# Designing a nanobody against ribosome-binding factor A

Target, ribosome-binding factor A: MANHRQERINEDAKRAISEIVRELKDPRIPTMCTVTAVHITPDLKFAKVFVSILDSQEVQQKAIKALVSASGYVRRELAHKIDLRNTPQINFVLDNSIEHGTHIAKLINQVCKDSDE

Starting nanobody, numbered sequentially along its chain: DVQLVESGGGLVQPGGSLRLSCAASGRTDDLYAMGWFRQAPGKAREFVVAIEVFGDTYDAVSLEGRFTISRDNAKNTVYLQINSLRPEDTAVYYCASKRLTGYDYYGDPDDYDYWGQGTLVTVSS

This is the structural model for those sequences.
Amino acid sequence: MANHRQERINEDAKRAISEIVRELKDPRIPTMCTVTAVHITPDLKFAKVFVSILDSQEVQQKAIKALVSASGYVRRELAHKIDLRNTPQINFVLDNSIEHGTHIAKLINQVCKDSDE
Amino acid sequence: DVQLVESGGGLVQPGGSLRLSCAASGRTDDLYAMGWFRQAPGKAREFVVAIEVFGDTYDAVSLEGRFTISRDNAKNTVYLQINSLRPEDTAVYYCASKRLTGYDYYGDPDDYDYWGQGTLVTVSS
């Protein structure tokens, strides 16, 4: 069971990561790209960042690749914006559906790698 | 400095079920995901299923949902439940684990940092 401290960490990270993502300059990332949730492991080692992209499936795939490529930069910027003992590694996943987020995130991750070819 | 030990392989009848285990030990705190691959004689190592630290799972579509992964976080152990076994499932099954990289793909064996020695599953024909 997550406690209020964990929920606050997730909310603070969501706000910070949203600001960082908004300022990314990669043209593959559309203006209608929203961070919808951030989940951080209790040991602060990993963060899963859900993004919603209101555009075609092709644009969504390109955007998630750009975000994945930027994950190291986002992590470094996050370390500057929030006061955590350990800054988590960032895993961006696409949030296409609230009810199906887990299955859709799994499918999109595999499709994105195939699209690079 | 991470050791993976598979167990549970053996000879089974077609249509049967089998549960494999993989226990991780050593410096496991940096592991992002654990998964299963298999290799039949003369073939390339093939992705089966993976689970990551948030509990999300990823499976090979070609296996038609017959392979289910689960995790016991207290024991750093993952399990592979194999149902409706077929002769083509005969292979050495390998447990593997990986750290998070910038491009998170579960199906590429080159992305996995640590491997077990494998456990043989034989499905009689």

All structures and outcomes here are computed predictions, untested by experiment.

## Variant 1

Problem. Binder Phe54, in CDR2, lies against target His39, Ile40, Thr41, Phe46, Ala47 and Lys48. Binder Tyr103, in CDR3, touches target Val68 and Lys113, while Asp59 has no stable partner. What would you expect Phe54Asp/Asp59Gln/Tyr103His to do to binding?

Solution. It is predicted to weaken binding greatly, leaving no reliable pose. A small, charged aspartate probably cannot replace the broad nonpolar ring, though the other mutations may contribute.

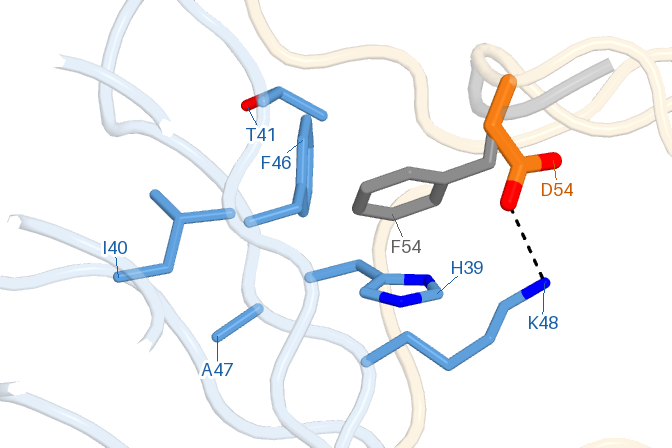
Phe54Asp, with the old side chain gray, the new one orange and target residues, including His39, Phe46 and Lys48, blue. The close-ups each come from a single predicted structure, whose polar contacts are dashed; a bond that most other predictions lack is treated as absent in the text.

## Variant 2

Problem. Binder Asp56 forms a salt bridge with target Lys48, which binder Phe54 also touches. Binder Leu100 meets target Phe46, Gln89 and Asn91. Is the target predicted to be held less tightly after Phe54Tyr/Asp56Lys/Leu100Ile?

Solution. Yes, far less tightly in the prediction, with no dependable placement. Although the other mutations are conservative, Asp56Lys reverses a charge and plausibly repels target Lys48.

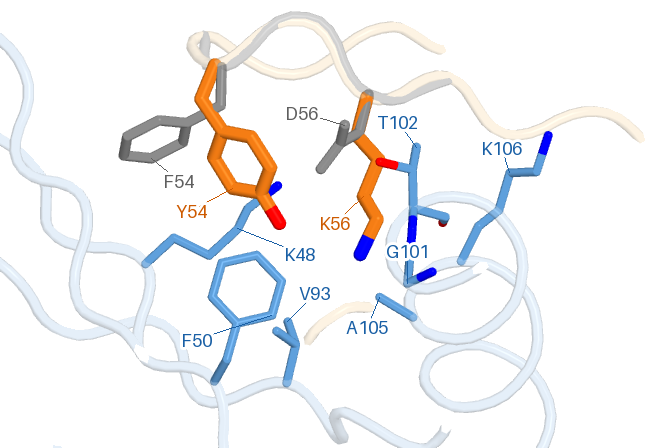
Phe54Tyr/Asp56Lys overlaid on the earlier pose, near target Lys48, Phe50 and Val93.

## Variant 3

Problem. Binder Phe54 covers the patch around target His39, and binder Tyr105 rests against target Gln110 and Lys113. What would you expect from Phe54Met/Tyr105Leu?

Solution. Expect weaker binding. The pose shifts and binder Tyr58 gains a hydrogen bond to target Lys48, but the methionine retains only target His39, Thr41 and Lys48, and the leucine has no lasting contact. Flat rings seem to cover these surfaces better.

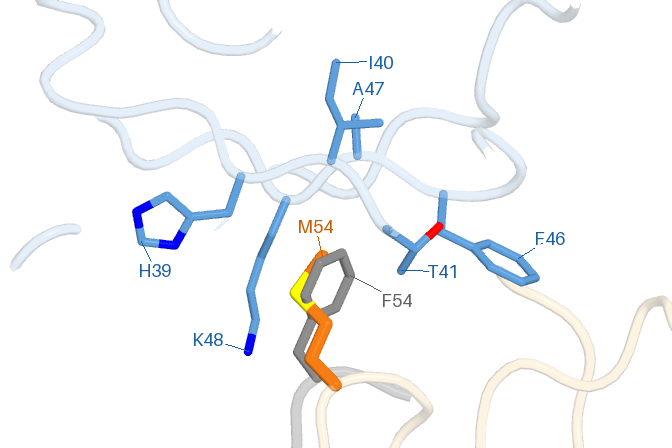
Phe54Met beside target His39, Thr41, Phe46 and Lys48.

## Variant 4

Problem. In CDR3, Gly102 grazes target Val68 and Tyr106 grazes target Asn91. Will Gly102Val/Tyr106His let the modelled binder engage more strongly?

Solution. No, much weaker binding is predicted, without a settled pose. Such light contacts hardly explain this; the loop may need glycine's small size or backbone freedom.

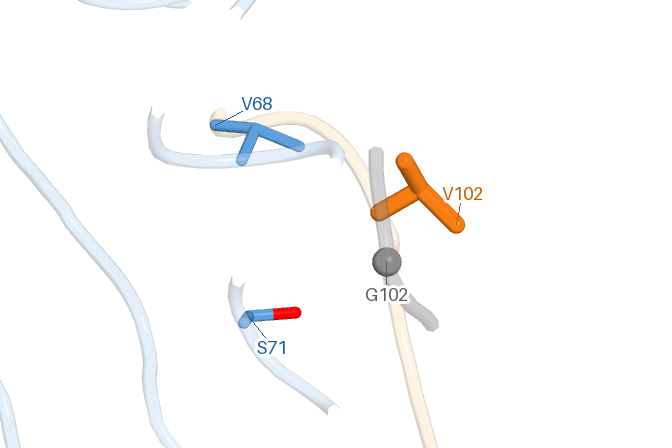
Gly102Val overlaid on the earlier pose, near target Val68 and Ser71.

## Variant 5

Problem. Binder Asp29, in CDR1, pairs with target Lys45. Binder Leu100 touches target Phe46, Gln89 and Asn91, and binder Asp104 also meets Asn91. Is Asp29Gly/Leu100Pro/Asp104Thr worth making?

Solution. Probably, yes: a gain in binding is predicted, and this becomes the best design so far. Binder Gly29 loses the salt bridge but keeps a backbone hydrogen bond to target Lys45, and Pro100 stays against target Phe46. In a shifted pose, binder Thr104 touches target Val93 and hydrogen-bonds backbone to backbone with Phe92, while binder Gly102 gains a bond to target Asn91. Proline may stiffen CDR3 in a shape that pairs with this strand, though no mutation is isolated.

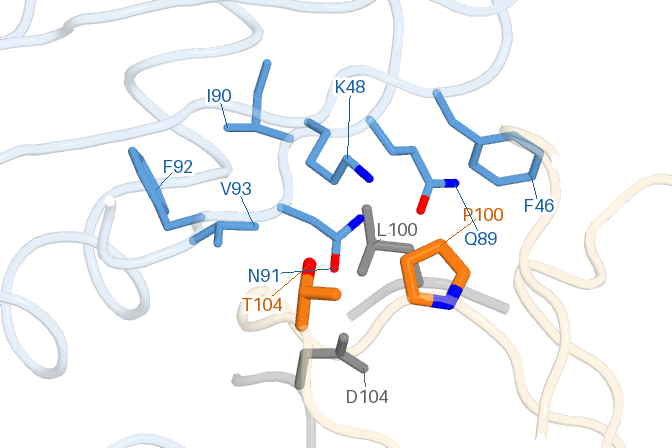
Leu100Pro/Asp104Thr with target Phe46, Asn91, Phe92 and Val93.

## Variant 6

Problem. Binder Tyr105 now lies against target Gly101, Ala105, Lys106 and Asn109, while binder Gly107 has no regular partner. What should Tyr105Arg/Gly107Tyr do to binding, if anything?

Solution. It is predicted to weaken binding sharply. The pose moves, neither new side chain holds the target, and binder Tyr103 leaves target Ile108. Losing the ring at binder position 105 is a likely cause.

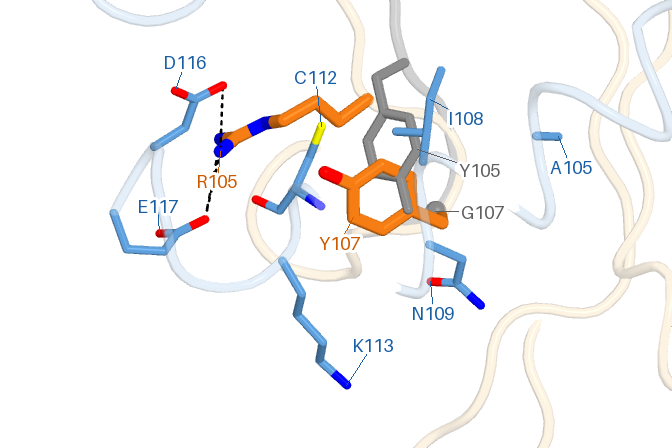
Tyr105Arg/Gly107Tyr near target Ala105, Asn109 and Lys113, with the old binder overlaid on the new pose.

## Variant 7

Problem. Binder Phe54 covers its usual patch, and Gly102 hydrogen-bonds to target Asn91 and Phe92. Binder Tyr103 sits among target Ile64, Phe92, Val93, Ile108 and Asn109. Will predicted binding be looser after Phe54Thr/Gly102Trp/Tyr103Trp?

Solution. Yes, far looser binding is predicted, and no trustworthy pose emerges. Adjacent tryptophans may crowd the strand pairing, while threonine offers much less surface than phenylalanine.

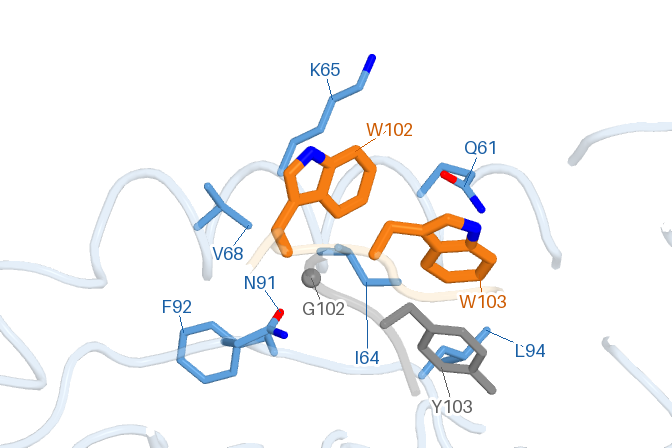
Gly102Trp/Tyr103Trp among target Ile64, Val68, Asn91 and Phe92.

## Variant 8

Problem. In CDR1, the Gly29 backbone bonds to target Lys45, and Tyr32 leans on target Phe46 and Asn91. Binder Tyr103 occupies the largely nonpolar site around target Ile64. What would you expect from Gly29Val/Tyr32Ala/Tyr103Phe?

Solution. Expect much weaker binding, with the binder's position uncertain. Alanine probably cannot span the surface that binder Tyr32 covers, but the added valine or missing hydroxyl could also matter.

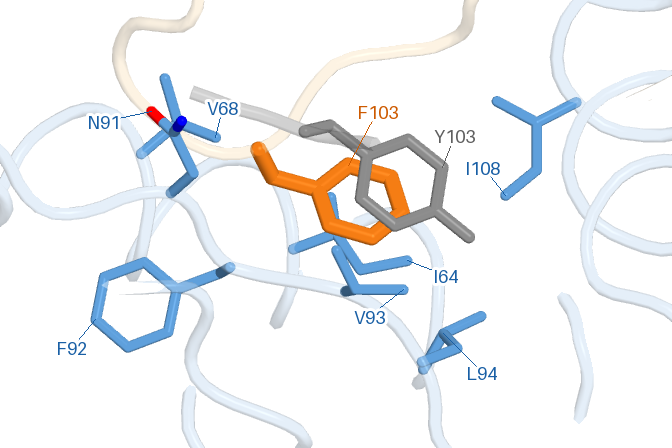
Tyr103Phe among target Ile64, Phe92, Val93 and Ile108.

## Variant 9

Problem. Binder Asp30 brushes target Phe46, on which binder Tyr32 rests. Binder Asp111 hydrogen-bonds to target Asn109 and pairs with Lys113. Will Asp30Leu/Tyr32Arg/Asp111Asn strengthen the modelled interaction?

Solution. No, it is predicted to be far weaker, with no clear pose. Each mutation makes the binder more positive, which probably suits this lysine-rich surface poorly.

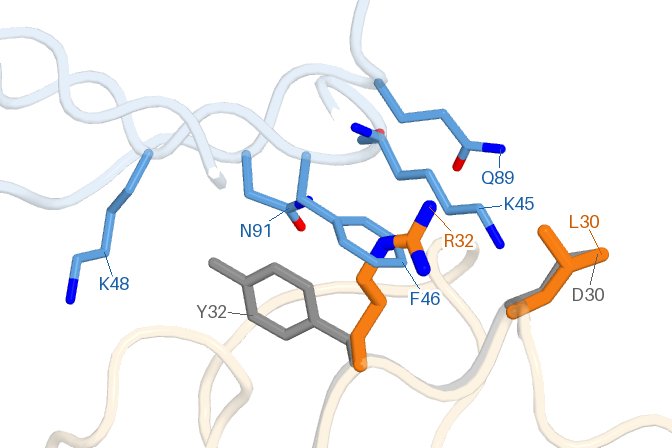
Asp30Leu/Tyr32Arg overlaid on the earlier pose, near target Lys45, Phe46 and Asn91.

## Variant 10

Problem. Binder Tyr32 and Phe54 both touch target Phe46, among other neighbours. Is Tyr32Gly/Phe54Leu worthwhile?

Solution. Probably not; binding is predicted to fall steeply, and no convincing complex forms. Removing both rings likely strips too much packing from the target's sheet, even though leucine is hydrophobic.

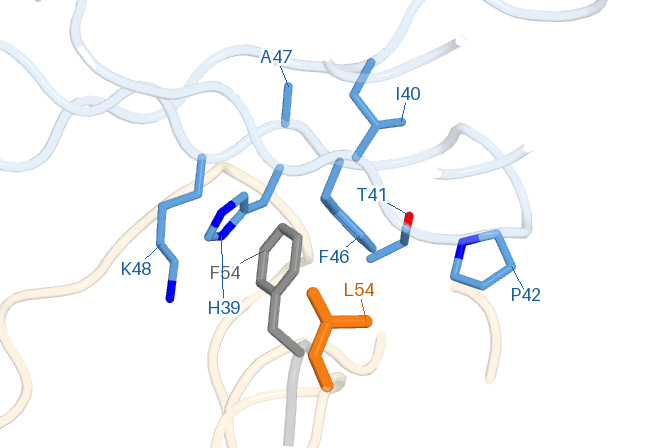
Phe54Leu overlaid on the earlier pose, beside target His39, Thr41 and Phe46.

## Variant 11

Problem. Binder Tyr58 touches target His100, binder Thr104 lies along target Phe92 and Val93, and binder Gly107 lacks a stable contact. What would you expect Tyr58Glu/Thr104Asp/Gly107Tyr to do?

Solution. It is predicted to strengthen binding, giving the new best design so far. The restored binder Asp104 keeps the strand contacts and adds a salt bridge to target Lys48 and a hydrogen bond to Asn91. Binder Tyr107 settles against target Thr102, which binder Glu58 only skims. The new charge pair is a plausible source of the gain, but the mutations cannot be separated.

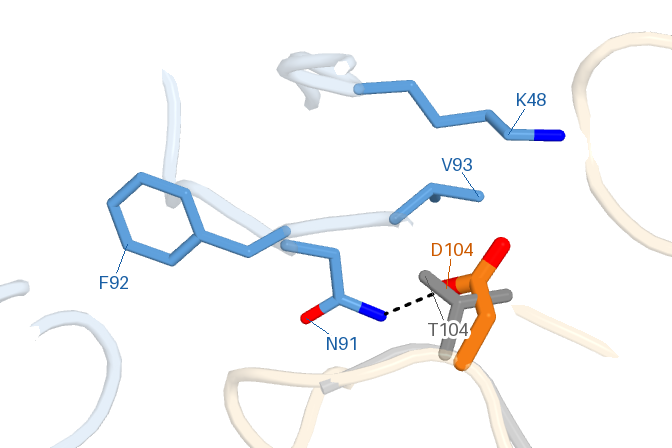
Thr104Asp with target Lys48, Asn91, Phe92 and Val93.

## Variant 12

Problem. In CDR3, Pro100 meets target Phe46 and Gln89, Tyr105 meets target Ala105, Lys106 and Asn109, and Tyr107 meets target Thr102. Is a looser hold expected after Pro100Gly/Tyr105Ser/Tyr107Phe?

Solution. Yes, a far looser one is predicted. The glycine backbone bonds to target Gln89 and the phenylalanine finds target Asn109, Gln110 and Lys113, but the serine has no steady partner. Binder Thr101 and Gly102 also lose their bonds to target Asn91. A floppier loop and the missing ring at position 105 probably outweigh the new contacts.

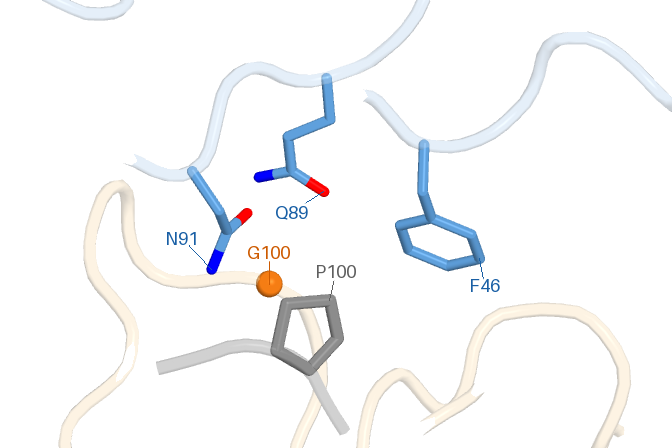
Pro100Gly beside target Phe46, Gln89 and Asn91.

## Variant 13

Problem. Binder Tyr32 contacts target Phe46 and Asn91, and binder Asp108 forms a salt bridge with target Lys113. What would you expect if Tyr32Glu/Asp108Gly were applied?

Solution. Expect far weaker binding and no well-defined pose. Giving up aromatic packing and a charge pair together is the likely cost.

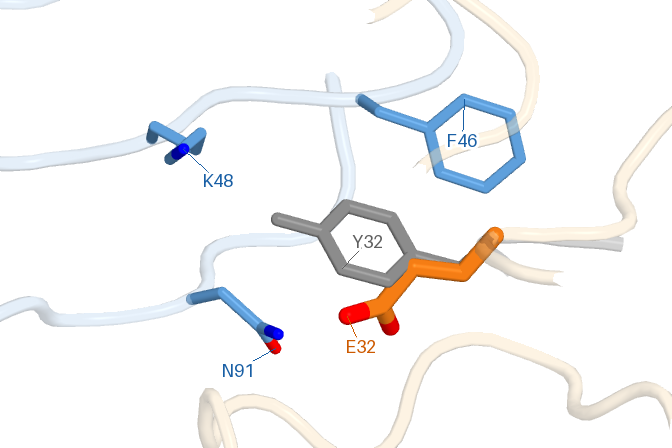
Tyr32Glu overlaid on the earlier pose, near target Phe46, Lys48 and Asn91.

## Variant 14

Problem. Binder Phe54 covers the patch around target His39, binder Tyr103 nestles by target Ile64, and binder Asp104 pairs with target Lys48. Will Phe54Tyr/Tyr103Trp/Asp104Gln give stronger predicted engagement?

Solution. No, much weaker engagement is predicted. The tryptophan reaches further, to target Leu94 and Cys112. However, the glutamine forfeits the salt bridge, and the new tyrosine leaves target His39, Ile40 and Ala47 while bonding to the Lys48 backbone. The added bulk apparently cannot offset those losses.

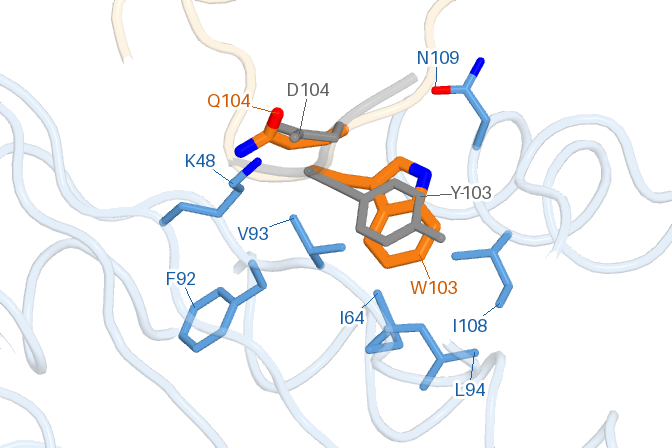
Tyr103Trp/Asp104Gln among target Lys48, Ile64, Phe92 and Leu94.

## Variant 15

Problem. The backbones of binder Thr101 and Gly102 bond to target Asn91, while binder Tyr105 rests on the helix around target Lys106. Is Thr101Asn/Gly102Asn/Tyr105Ser worth trying?

Solution. Probably not; a large drop in binding is predicted. Binder Asn102 keeps the strand bonds and adds contacts with target Val68 and Ser71, but binder Asn101 touches only lightly and Ser105 disengages. Binder Asp111 also loses its salt bridge to target Lys113. Reduced contact with the helix may explain the drop.

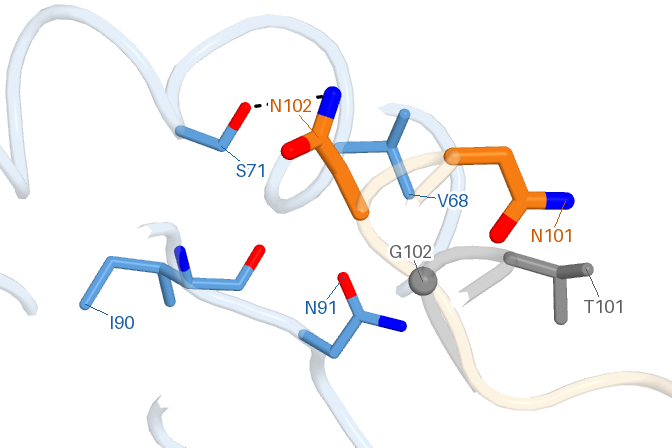
Thr101Asn/Gly102Asn near target Val68, Ser71 and Asn91.

## Variant 16

Problem. Binder Phe54 sits between target His39 and Lys48, and binder Tyr107 touches target Thr102. What should Phe54Ile/Tyr107Asp do to binding?

Solution. It is predicted to weaken binding greatly. The binder adopts a different pose, with the isoleucine on target Phe46 and the aspartate on target Ile104. A branched side chain may fail to anchor CDR2 as the flat ring does.

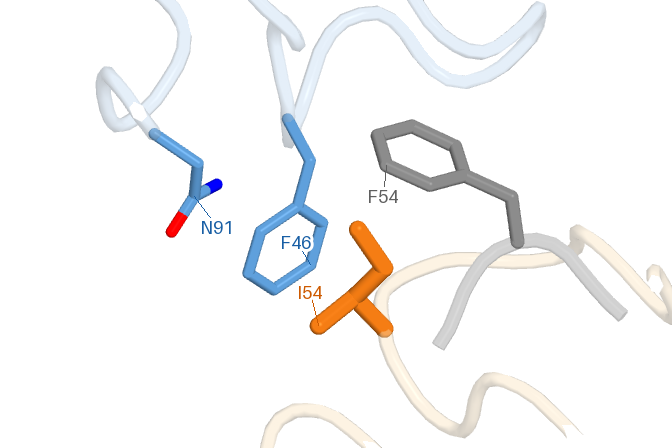
Phe54Ile near target Phe46 and Asn91, with the old binder overlaid on the new pose.

## Variant 17

Problem. Binder Glu52, in CDR2, forms a salt bridge with target Lys48, while Lys98, in CDR3, makes no consistent contact. Is the target predicted to be bound less tightly after Glu52Asp/Lys98Ala?

Solution. No, tighter binding is predicted, and both mutations are kept. The shorter Asp52 preserves the salt bridge. Binder Asp104 now also packs against target Lys48 but loses its hydrogen bond to Asn91. Binder Tyr103 trades target Phe92 and Ile108 for Val68 and a backbone bond to Asn91. These exchanges do not clearly explain the gain; removing a positive charge may help.

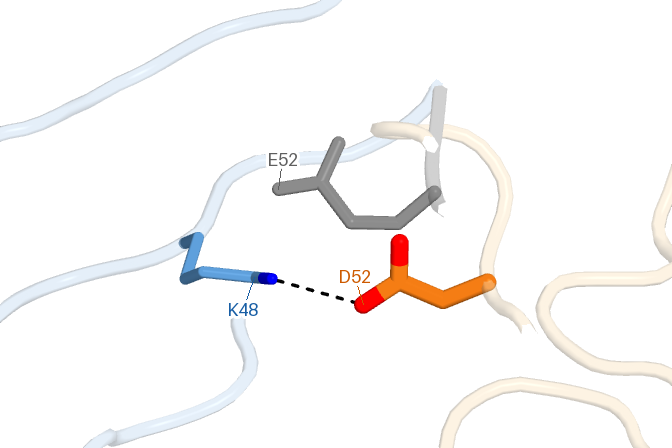
Glu52Asp beside target Lys48.

## What the target wants

The best design overall carries Asp29Gly/Glu52Asp/Tyr58Glu/Lys98Ala/Leu100Pro/Gly107Tyr and is predicted to bind far better than the start, with a confidently modelled interface.

Final sequence: DVQLVESGGGLVQPGGSLRLSCAASGRTGDLYAMGWFRQAPGKAREFVVAIDVFGDTEDAVSLEGRFTISRDNAKNTVYLQINSLRPEDTAVYYCASARPTGYDYYYDPDDYDYWGQGTLVTVSS

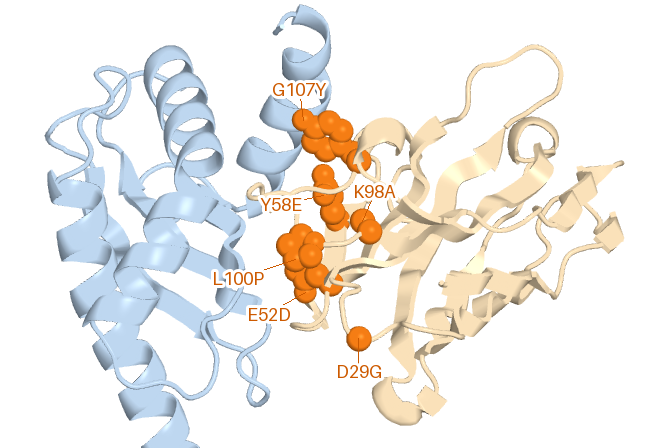
The final complex, with the target pale blue, the binder pale orange and side chains that differ from the start as orange spheres.

The predictions favor keeping the binder's main aromatic contacts: Phe54 between target His39 and Lys48, Tyr32 on target Phe46 and Asn91, Tyr103 on target Ile64, Lys65 and Val68, and Tyr105 on target Asn109. Every variant replacing one of them fares worse, even with another ring, although each also carries other mutations.

They also favor a CDR3 whose backbone pairs with the target strand at Asn91 and Phe92, with proline at binder position 100, glycine at 102 and aspartate at 104. Acidic side chains complete the interface: binder Asp52, Asp56 and Asp104 surround target Lys48, and binder Asp108 and Asp111 meet target Lys113.

The predictions argue against adding positive charge near those lysines, enlarging binder Gly102, or trading an established ring for new contacts elsewhere.